A lone tryptophan, set in a loop between glutamates, marked the binding site on Mut7-C ubiquitin from Acidaminobacter. Beside it lay a largely hydrophobic stretch of strand and a helix carrying further acidic side chains.

The target sequence, possibly one domain of the full protein: MITVKIAGGVFKDADRQGNEVVAIEWGEGTIGEVLEALGLEEKQVGAVLVQGKPKKMNHVVADGDLIQILPILSGG

The starting binder, an antibody Fv: VH: QVQLVQSGAEVKKPGSSVKVSCKVSGGTFRNLLINWVRQAPGQGLEWMGRIFPFNGHTNYAQKFQGRVTITADESTSTAYMELSSLRSEDTAVYYCARGPLTRYLDIWGQGTMVTVSS VL: DIQMTQSPSSLSASVGDRVTITCQASQDIRRRFNWYQHKPGKAPNLLISDASRLRTGVPSRFSGSGSGTHFTFTISSLQPEDIATYYCQHDYFSLPWTFGQGTKLEIK

The two are predicted to dock like this:
């Protein structure tokens, strides 16, 4: 299992503005594949953290990882 | 243990639609990517599309684009595949299946026979 | 679309024989490659993921190998219960996912 935390403001939908969490059964993949499964493109995302550290789209996610997806303007 | 149970066999006329259900038990429905795969008589397996019930995100094979709609109902833990404008070549067994994060399909429903007869 | 081509389309073998099935991908898919068994009247069953990873509960007579574009599936000693059609499949990034045309395996 991996845990994906999606910060408010990442999804564009008006009814999905809060923080969300999803647990995903793990079968080895990249951050890009996590985003694709959620219907997110790289340009919609400010940063992706794996175990608290920024990673690129091609980073291979390990079983048990915590993924945090942050909005483009989350710095405010 | 995750299990997928599908709706029963259907007989349809050309030009109509079919909606096949896939009820999920033994897991957390919104966390599972649900895929749809069919097999026409004498043919191989064909991937049609998938849904992530967490946020309703779907992907469809180009061949079915415009004719297939995949939906999910969290309140009943049930995914649906609707195929419209049916033709005789849509006669097939339709499967739902799941696997980990956009990968291989390790758990399958029992299949639903859809017969399109003119 | 990525095309998956299996060989042979069908084969007959005796109990105890070594059976080999191959699959070719139309592009490099690394190890994003799986083998399924489909018995009449049942749902498909995943035997091997990631080209060579034997799934839990699958007998050790089944094996897979390969990477890139060429993949091999082997049954070391064919058993009567292995009568089925076998499918290769890719789960690479580019959708749609596609299956090989299948290999129908018969005992005789």
């Amino acid at each position: 299992m991996i845990t994906v935390k999606i910060a408010g403001g990442v999804f564009k939908d008006a009814d999905r503005q809060g923080n969300e969490v999803v647990a995903i059964e793990w079968g080895e993949g990249t951050i890009g594949e996590v985003l694709e499964a959620l219907g997110l493109e790289e340009k919609q995302v400010g940063a992706v953290l794996v175990q608290g550290k920024p990673k690129k789209m091609n980073h291979v996610v390990a079983d048990g990882d915590l993924i945090q997806i942050l909005p483009i303007l989350s710095g405010g | 243990q995750v299990q997928l149970v599908q709706s029963g066999a259907e007989v349809k006329k050309p030009g109509s639609s079919v909606k096949v259900s896939c009820k999920v038990s033994g897991g957390t429905f919104r966390n599972l990517l649900i895929n749809w795969v069919r097999q026409a008589p004498g043919q191989g397996l064909e991937w049609m599309g998938r849904i992530f019930p967490f946020n309703g995100h779907t992907n469809y094979a180009q061949k079915f684009q415009g004719r297939v709609t995949i939906t999910a109902d969290e309140s009943t833990s049930t995914a649906y595949m609707e195929l419209s404008s049916l033709r005789s070549e849509d006669t097939a067994v339709y499967y739902c299946a799941r696997g980990p994060l956009t990968r291989y399909l390790d758990i399958w429903g029992q299949g639903t026979m859809v017969t399109v007869s003119s | 679309d990525i095309q998956m081509t299996q060989s042979p389309s069908s084969l007959s073998a005796s109990v105890g024989d070594r059976v080999t099935i191959t699959c070719q991908a139309s592009q490099d898919i690394r190890r994003r490659f799986n083998w399924y068994q489909h018995k009449p009247g049942k749902a498909p069953n995943l035997l091997i993921s990631d080209a060579s990873r034997l799934r839990t509960g699958v007998p050790s007579r089944f094996s897979g190998s390969g990477s890139g574009t060429h993949f091999t599936f082997t049954i070391s000693s064919l058993q009567p219960e292995d009568i089925a059609t076998y499918y290769c499949q890719h789960d690479y990034f580019s959708l749609p996912w596609t299956f090989g045309q299948g290999t129908k395996l018969e005992i005789k």

Every structure and binding outcome here came from computation rather than experiment. Binder residues carry the prefix H: for the heavy chain or L: for the light chain, and target residues have no prefix. Numbering is sequential along each chain and follows no antibody scheme. The parent sequence is the best design at the time of each trial.

## Trial 1: H:Leu101

With glycine in place of H:Leu101, predicted affinity increased relative to the parent sequence. The leucine, in CDR-H3, had rested against Ile24, Trp26, Val34 and Ala37. Glycine gave up all that packing but kept the backbone-to-backbone hydrogen bond with Glu25. Lost contacts alone did not explain a gain, though removing the side chain may have eased crowding or loop strain. The mutation was carried forward.

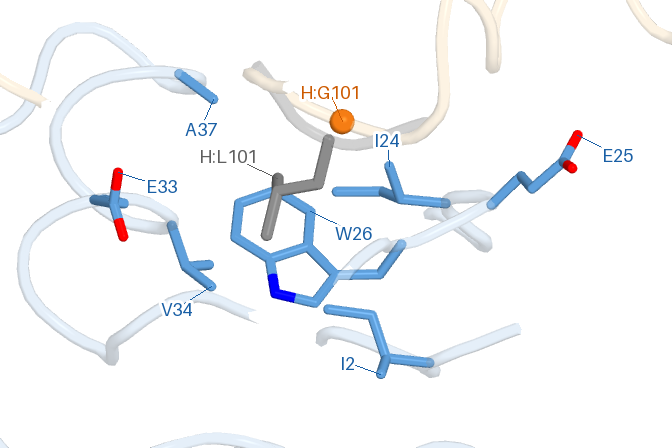
Glycine (orange) in place of H:Leu101 (gray), with target residues including Ile24, Glu25, Trp26 and Ala37 in blue. Throughout, dashed lines are the polar contacts of just the one model drawn; the text goes by what most predictions agree on, which may be fewer bonds.

## Trial 2: CDR-H2 and CDR-L1

For valine in place of H:Phe52, aspartate in place of H:Asn59 and valine in place of L:Arg32, predicted binding deteriorated sharply. The phenylalanine had covered Ile24, Ala37 and Leu38, whereas valine only grazed the latter two. The H:Asn59 hydrogen bond to Glu36 and the L:Arg32 salt bridge to Glu33 disappeared. The binder also shifted, separating H:Arg50 from Glu36. The cost could not be assigned to any one mutation.

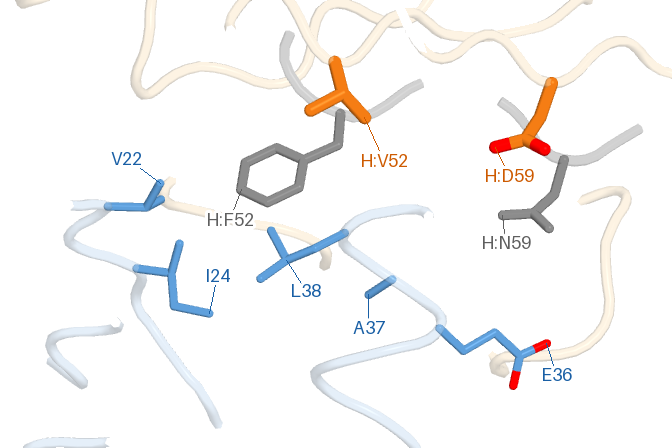
Valine in place of H:Phe52 and aspartate in place of H:Asn59, near Ile24, Glu36, Ala37 and Leu38.

## Trial 3: CDR-H1 and CDR-H2

Tyrosine in place of H:Asn31, leucine in place of H:Phe52 and glycine in place of H:Asn55 left a large predicted advantage with the parent sequence. The asparagines had hydrogen-bonded to the backbone of Ala23 and Leu38, respectively. Tyrosine instead lay against Val22, glycine scarcely reached Arg16, and leucine retained only Leu38 from the old ring's partners. The unchanged H:Phe54 also lost Ile6 and its bond to Arg16, suggesting a wider disturbance of CDR-H2.

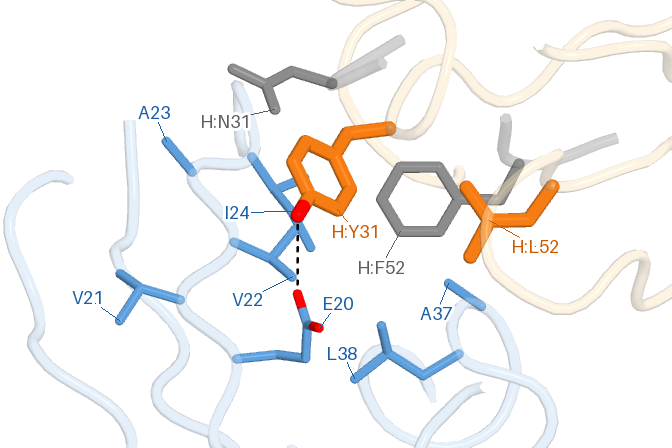
Tyrosine in place of H:Asn31 and leucine in place of H:Phe52, with Val22, Ala23, Ile24 and Leu38.

## Trial 4: CDR-H3 and CDR-L3

With leucine in place of H:Pro100, tyrosine in place of H:Gly101 and lysine in place of L:Phe93, predicted affinity decreased greatly. In the parent sequence, the proline had lain along Glu25, Trp26 and Gly27, the glycine had bonded to Glu25, and the phenylalanine had leaned on Glu33. The variant could not be placed reliably on the target, so crowding in CDR-H3 remained only a guess.

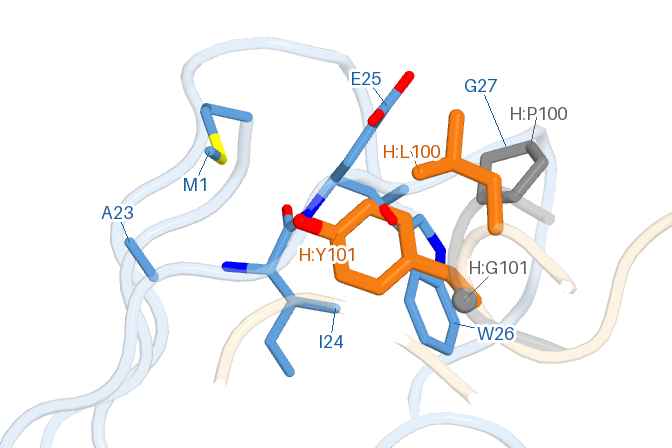
Leucine in place of H:Pro100 and tyrosine in place of H:Gly101, overlaid on the parent pose beside Glu25, Trp26 and Gly27.

## Trial 5: H:Arg103

For tyrosine in place of H:Arg103, modelled binding deteriorated relative to the parent sequence. This CDR-H3 arginine had touched Gly27 and hydrogen-bonded to the Glu28 backbone. Tyrosine lay against Glu28 and Gly29 and bonded to the backbone of both, while H:Pro100 lost Gly27. The new contacts brought no net benefit, perhaps because the large ring altered how the loop sat.

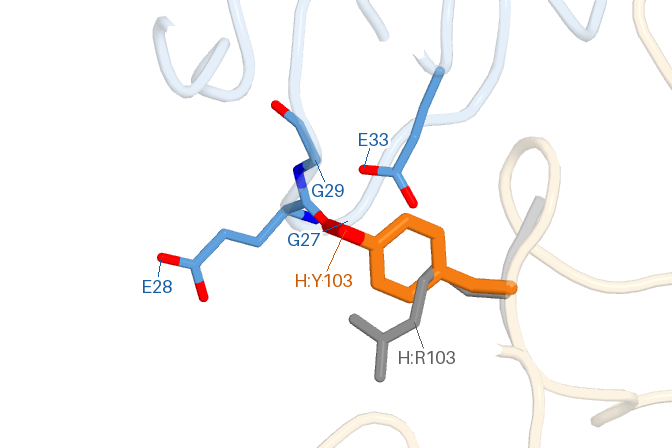
Tyrosine in place of H:Arg103, beside Gly27, Glu28 and Gly29.

## Trial 6: H:Pro100

Glutamate in place of H:Pro100 ceded the predicted advantage to the parent sequence. Of the proline's packing along Glu25, Trp26 and Gly27, only that with Trp26 survived, and the new carboxylate sat close to Glu25. Repulsion from this acidic loop was the likely cause.

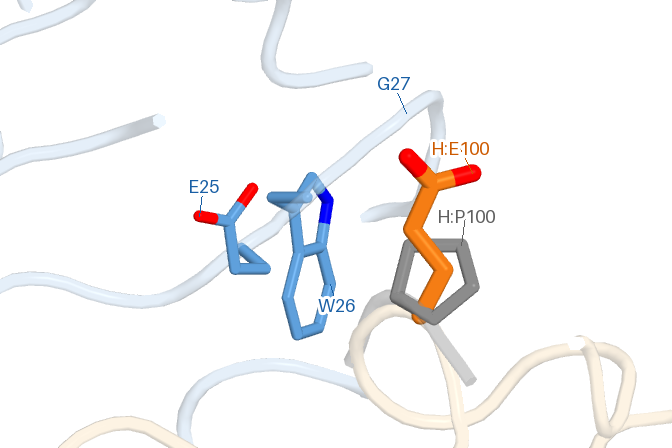
Glutamate in place of H:Pro100, facing Glu25, Trp26 and Gly27.

## Trial 7: H:Arg103 again

With histidine in place of H:Arg103, predicted affinity roughly matched that of the parent sequence. Histidine preserved the Gly27 contact and the bond to the Glu28 backbone, and also rested on Glu28. Since histidine is mostly neutral, a full positive charge seemed unnecessary here. The parent sequence kept its arginine.

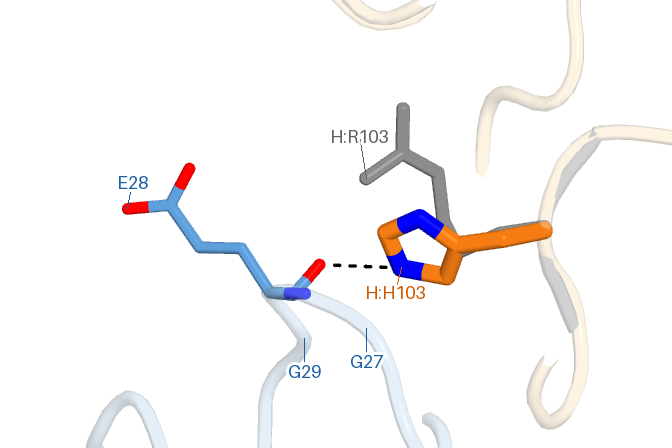
Histidine in place of H:Arg103, alongside Gly27, Glu28 and Gly29.

## Trial 8: H:Phe52

For tryptophan in place of H:Phe52, computed binding deteriorated severely. The larger ring still met Ile24 and Leu38 but lost Ala37, and the binder moved on the target. H:Arg50 lost its salt bridge to Glu36, and H:Asn31 came away from Ala23. The indole was probably too large to fit without displacing these neighbours.

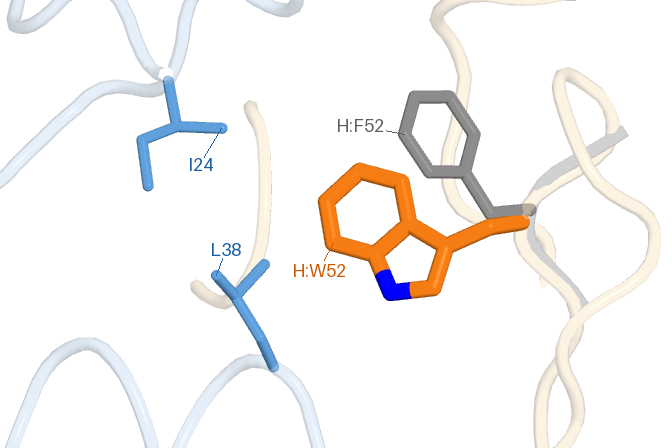
Tryptophan in place of H:Phe52 near Ile24 and Leu38, with the parent binder overlaid on the new pose.

## Trial 9: CDR-H2, CDR-H3 and CDR-L1

Against glutamine in place of H:Phe54, serine in place of H:Pro100 and serine in place of L:Arg32, the parent sequence held a large predicted advantage. H:Phe54 had nestled among Ile6, Phe11, Glu20, Val22 and Leu38, a mostly nonpolar patch unlikely to suit an amide. The proline beside Trp26 and the arginine paired with Glu33 were removed too. No dependable pose emerged, and the effects could not be separated.

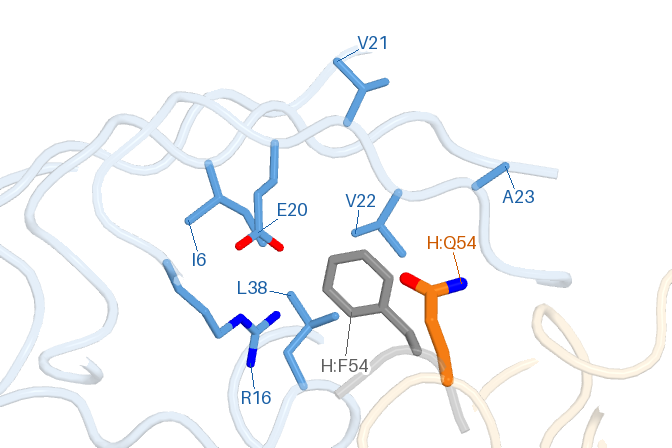
Glutamine in place of H:Phe54, with Ile6, Arg16, Glu20, Val22 and Leu38.

## Trial 10: Along CDR-H3

With lysine in place of H:Arg98, asparagine in place of H:Pro100 and isoleucine in place of H:Thr102, predicted affinity increased relative to the parent sequence. Lysine maintained the salt bridge to Glu25, and asparagine kept only Glu25 of the proline's partners. Where threonine had merely brushed the surface, isoleucine settled against Trp26 and Glu33.

Elsewhere, L:Arg30 gained a salt bridge to Glu28, while the hydrogen bonds from H:Asn31 to Ala23 and from H:Gly101 to Glu25 were lost. Nonpolar packing on the tryptophan and the new ion pair plausibly outweighed those losses, although no mutation was isolated. All three were carried forward.

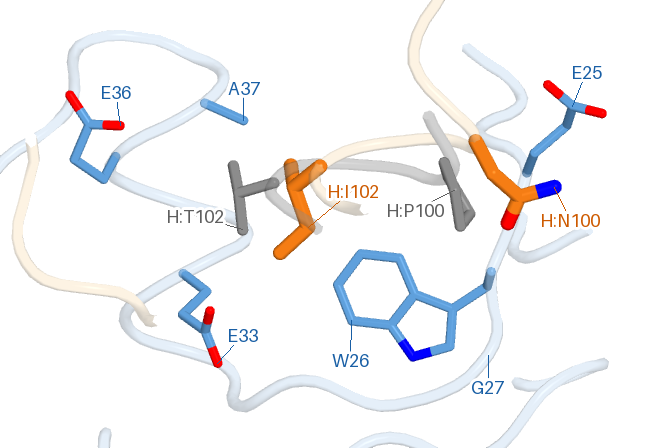
Asparagine in place of H:Pro100 and isoleucine in place of H:Thr102, near Glu25, Trp26 and Glu33.

## Trial 11: H:Phe54

For methionine in place of H:Phe54, predicted binding deteriorated sharply relative to the new parent sequence. The phenylalanine had filled the patch around Ile6, Phe11, Val22 and Leu38, with its backbone bonded to Arg16. The variant's placement was too uncertain to read contacts from. Hydrophobicity alone appeared insufficient, perhaps because a flexible chain cannot reproduce a broad, rigid ring.

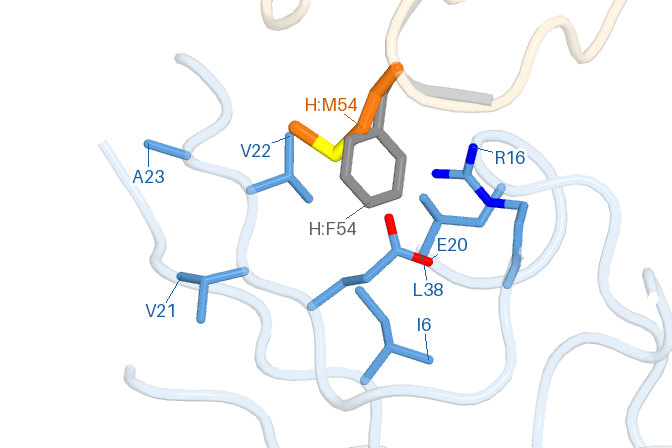
Methionine in place of H:Phe54, overlaid on the parent pose among Ile6, Arg16, Val22 and Leu38.

## Trial 12: H:Gly99

When alanine in place of H:Gly99 was compared with the parent sequence, the predicted advantage went to the parent. Both residues only skimmed Glu25. The neighbouring H:Asn100 and H:Gly101 gained hydrogen bonds to Glu25, and H:Asn31 regained its bond to Ala23. However, H:His57 lost a hydrogen bond to Glu36 and L:Arg30 lost its salt bridge to Glu28. The added methyl group probably acted indirectly, through the shape of CDR-H3.

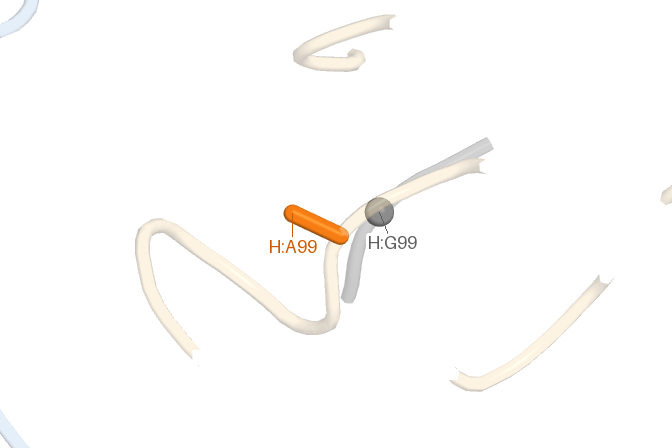
Alanine in place of H:Gly99, with no target residue near enough to be drawn.

## Trial 13: H:Asn100

With glycine in place of H:Asn100, modelled affinity stayed about level with the parent sequence. The asparagine's packing on Glu25 dwindled to a marginal touch, which suggested that this side chain contributed little. The mutation was not adopted.

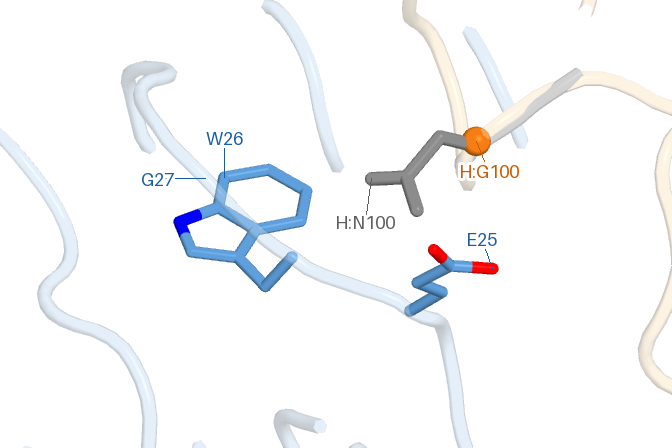
Glycine in place of H:Asn100, beside Glu25, Trp26 and Gly27.

## Trial 14: H:Asn31

For threonine in place of H:Asn31, predicted binding deteriorated. The CDR-H1 asparagine had rested on Val22 and Ala23. Threonine met Met1, Ala23 and Ile24 and formed a backbone hydrogen bond with Glu25, and its neighbours also gained contacts. Meanwhile H:Phe52 lost Val22 and Ala37, and H:His57 lost Ala37. Closer engagement of CDR-H1 seemed to come at the expense of more valuable CDR-H2 packing.

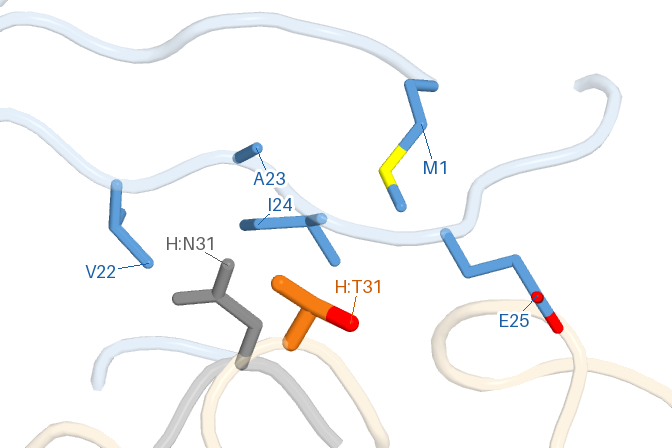
Threonine in place of H:Asn31, with Met1, Val22, Ala23, Ile24 and Glu25.

## Trial 15: CDR-H2, CDR-H3 and CDR-L3

Threonine in place of H:His57, tryptophan in place of H:Arg103 and asparagine in place of L:Phe93 gave the parent sequence a wide predicted advantage. The histidine had hydrogen-bonded to Glu36 and covered Ala37, Leu38 and Gly39 at the end of the helix. L:Phe93 had lain on Glu33 and Glu36, while the arginine by then hardly reached Glu28. Weaker coverage of the helix was a plausible cause, but there was no trustworthy pose to confirm it.

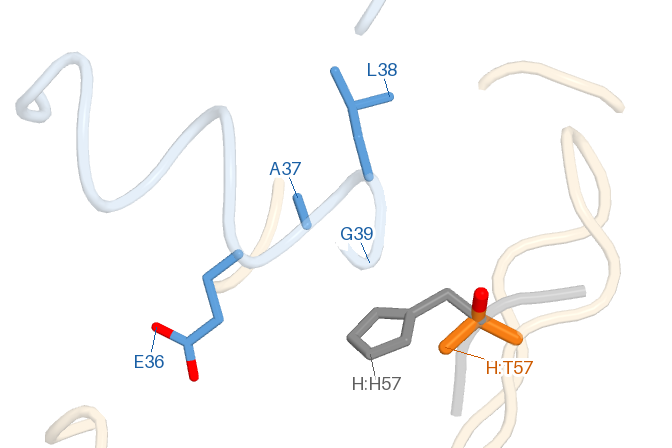
Threonine in place of H:His57, next to Glu36, Ala37, Leu38 and Gly39.

## Trial 16: CDR-H1 and CDR-H2 again

With tryptophan in place of H:Leu32, aspartate in place of H:Asn55 and leucine in place of H:His57, predicted affinity fell far below that of the parent sequence. H:Leu32 had only grazed Glu25, but H:Asn55 had bonded to the Leu38 backbone and H:His57 to Glu36. Aspartate and leucine side chains cannot ordinarily donate hydrogen bonds, and aspartate adds negative charge near an acidic helix. These remained possible reasons only, as the complex could not be modelled with confidence.

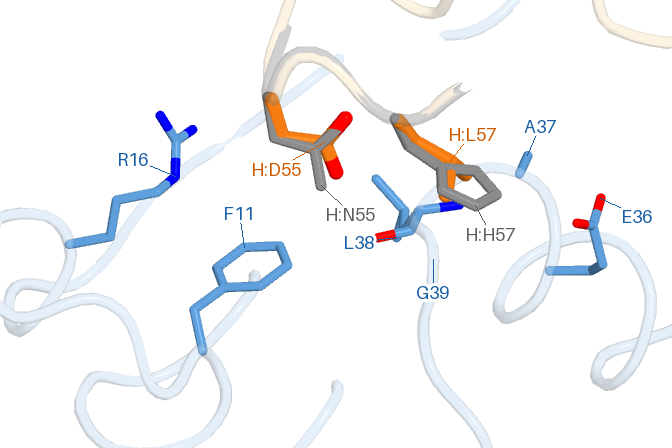
Aspartate in place of H:Asn55 and leucine in place of H:His57, overlaid on the parent pose near Phe11, Glu36 and Leu38.

## Trial 17: H:Phe54, H:Asn100 and L:Arg30

Against leucine in place of H:Phe54, glutamine in place of H:Asn100 and tyrosine in place of L:Arg30, the predicted advantage lay heavily with the parent sequence. Leucine kept the backbone bond to Arg16 but packed only against Val22. Tyrosine offered no lasting contact to replace the Glu28 salt bridge, and H:Arg50 parted from Glu36. Glutamine reached Trp26 as well as Glu25, evidently without compensating. Loss of the ring probably contributed, given the methionine result at that position.

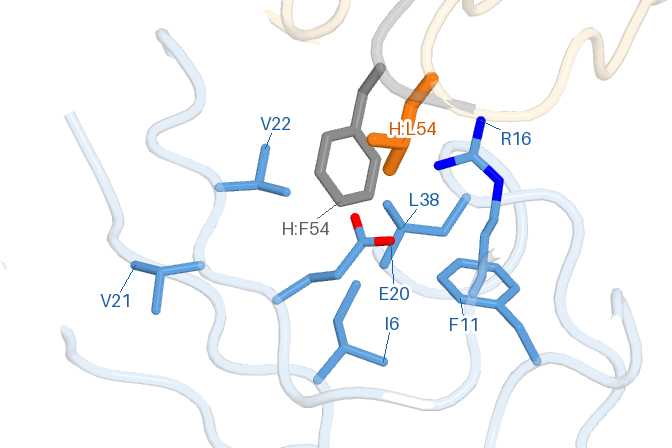
Leucine in place of H:Phe54, among Ile6, Phe11, Arg16, Val22 and Leu38.

## The resulting design

The best design came from trial 10, and its predicted binding was far better than that of the starting Fv, with a confidently modelled interface. It carried lysine in place of H:Arg98, asparagine in place of H:Pro100, glycine in place of H:Leu101 and isoleucine in place of H:Thr102.

Its sequence: VH: QVQLVQSGAEVKKPGSSVKVSCKVSGGTFRNLLINWVRQAPGQGLEWMGRIFPFNGHTNYAQKFQGRVTITADESTSTAYMELSSLRSEDTAVYYCAKGNGIRYLDIWGQGTMVTVSS VL: DIQMTQSPSSLSASVGDRVTITCQASQDIRRRFNWYQHKPGKAPNLLISDASRLRTGVPSRFSGSGSGTHFTFTISSLQPEDIATYYCQHDYFSLPWTFGQGTKLEIK

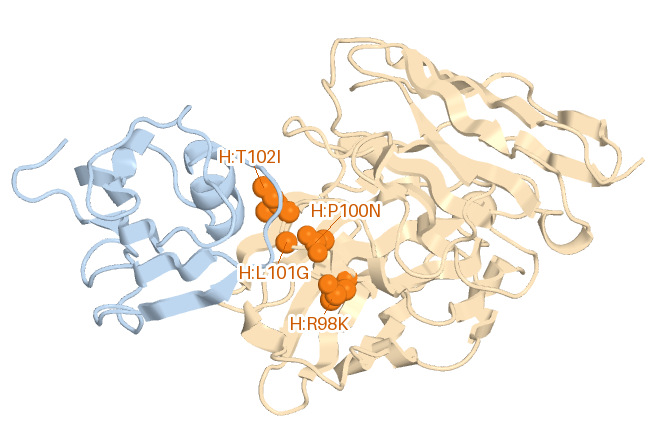
The whole final complex, with the target in pale blue, the binder in pale orange and the side chains changed from the start as orange spheres.

## What the target wanted

The predictions favored an intact CDR-H2, with phenylalanine at H:54 for the patch around Ile6, Phe11 and Val22, and phenylalanine at H:52 over Ile24, Ala37 and Leu38. Even a conservative single replacement was very costly at either position. Hydrogen-bond donors at H:55, H:57 and H:59 and an aromatic ring at L:93 also appeared worth keeping along the helix, though they were changed only in combinations.

Around that core, the best model met the target's glutamates with positive side chains: H:Lys98 at Glu25, L:Arg30 at Glu28, L:Arg32 at Glu33 and H:Arg50 at Glu36. The predicted gains came from mutations in CDR-H3, where the preferred loop had glycine at H:99 and H:101 and, as part of a combined change, isoleucine at H:102 against Trp26. Glycine was tolerated at H:100, as was histidine at H:103.

The predictions argued against an acidic side chain at H:100, tyrosine at H:103 and threonine at H:31. Above all, they disfavored replacing either CDR-H2 phenylalanine, and new contacts elsewhere did not make up for loosening that loop's hold on the target.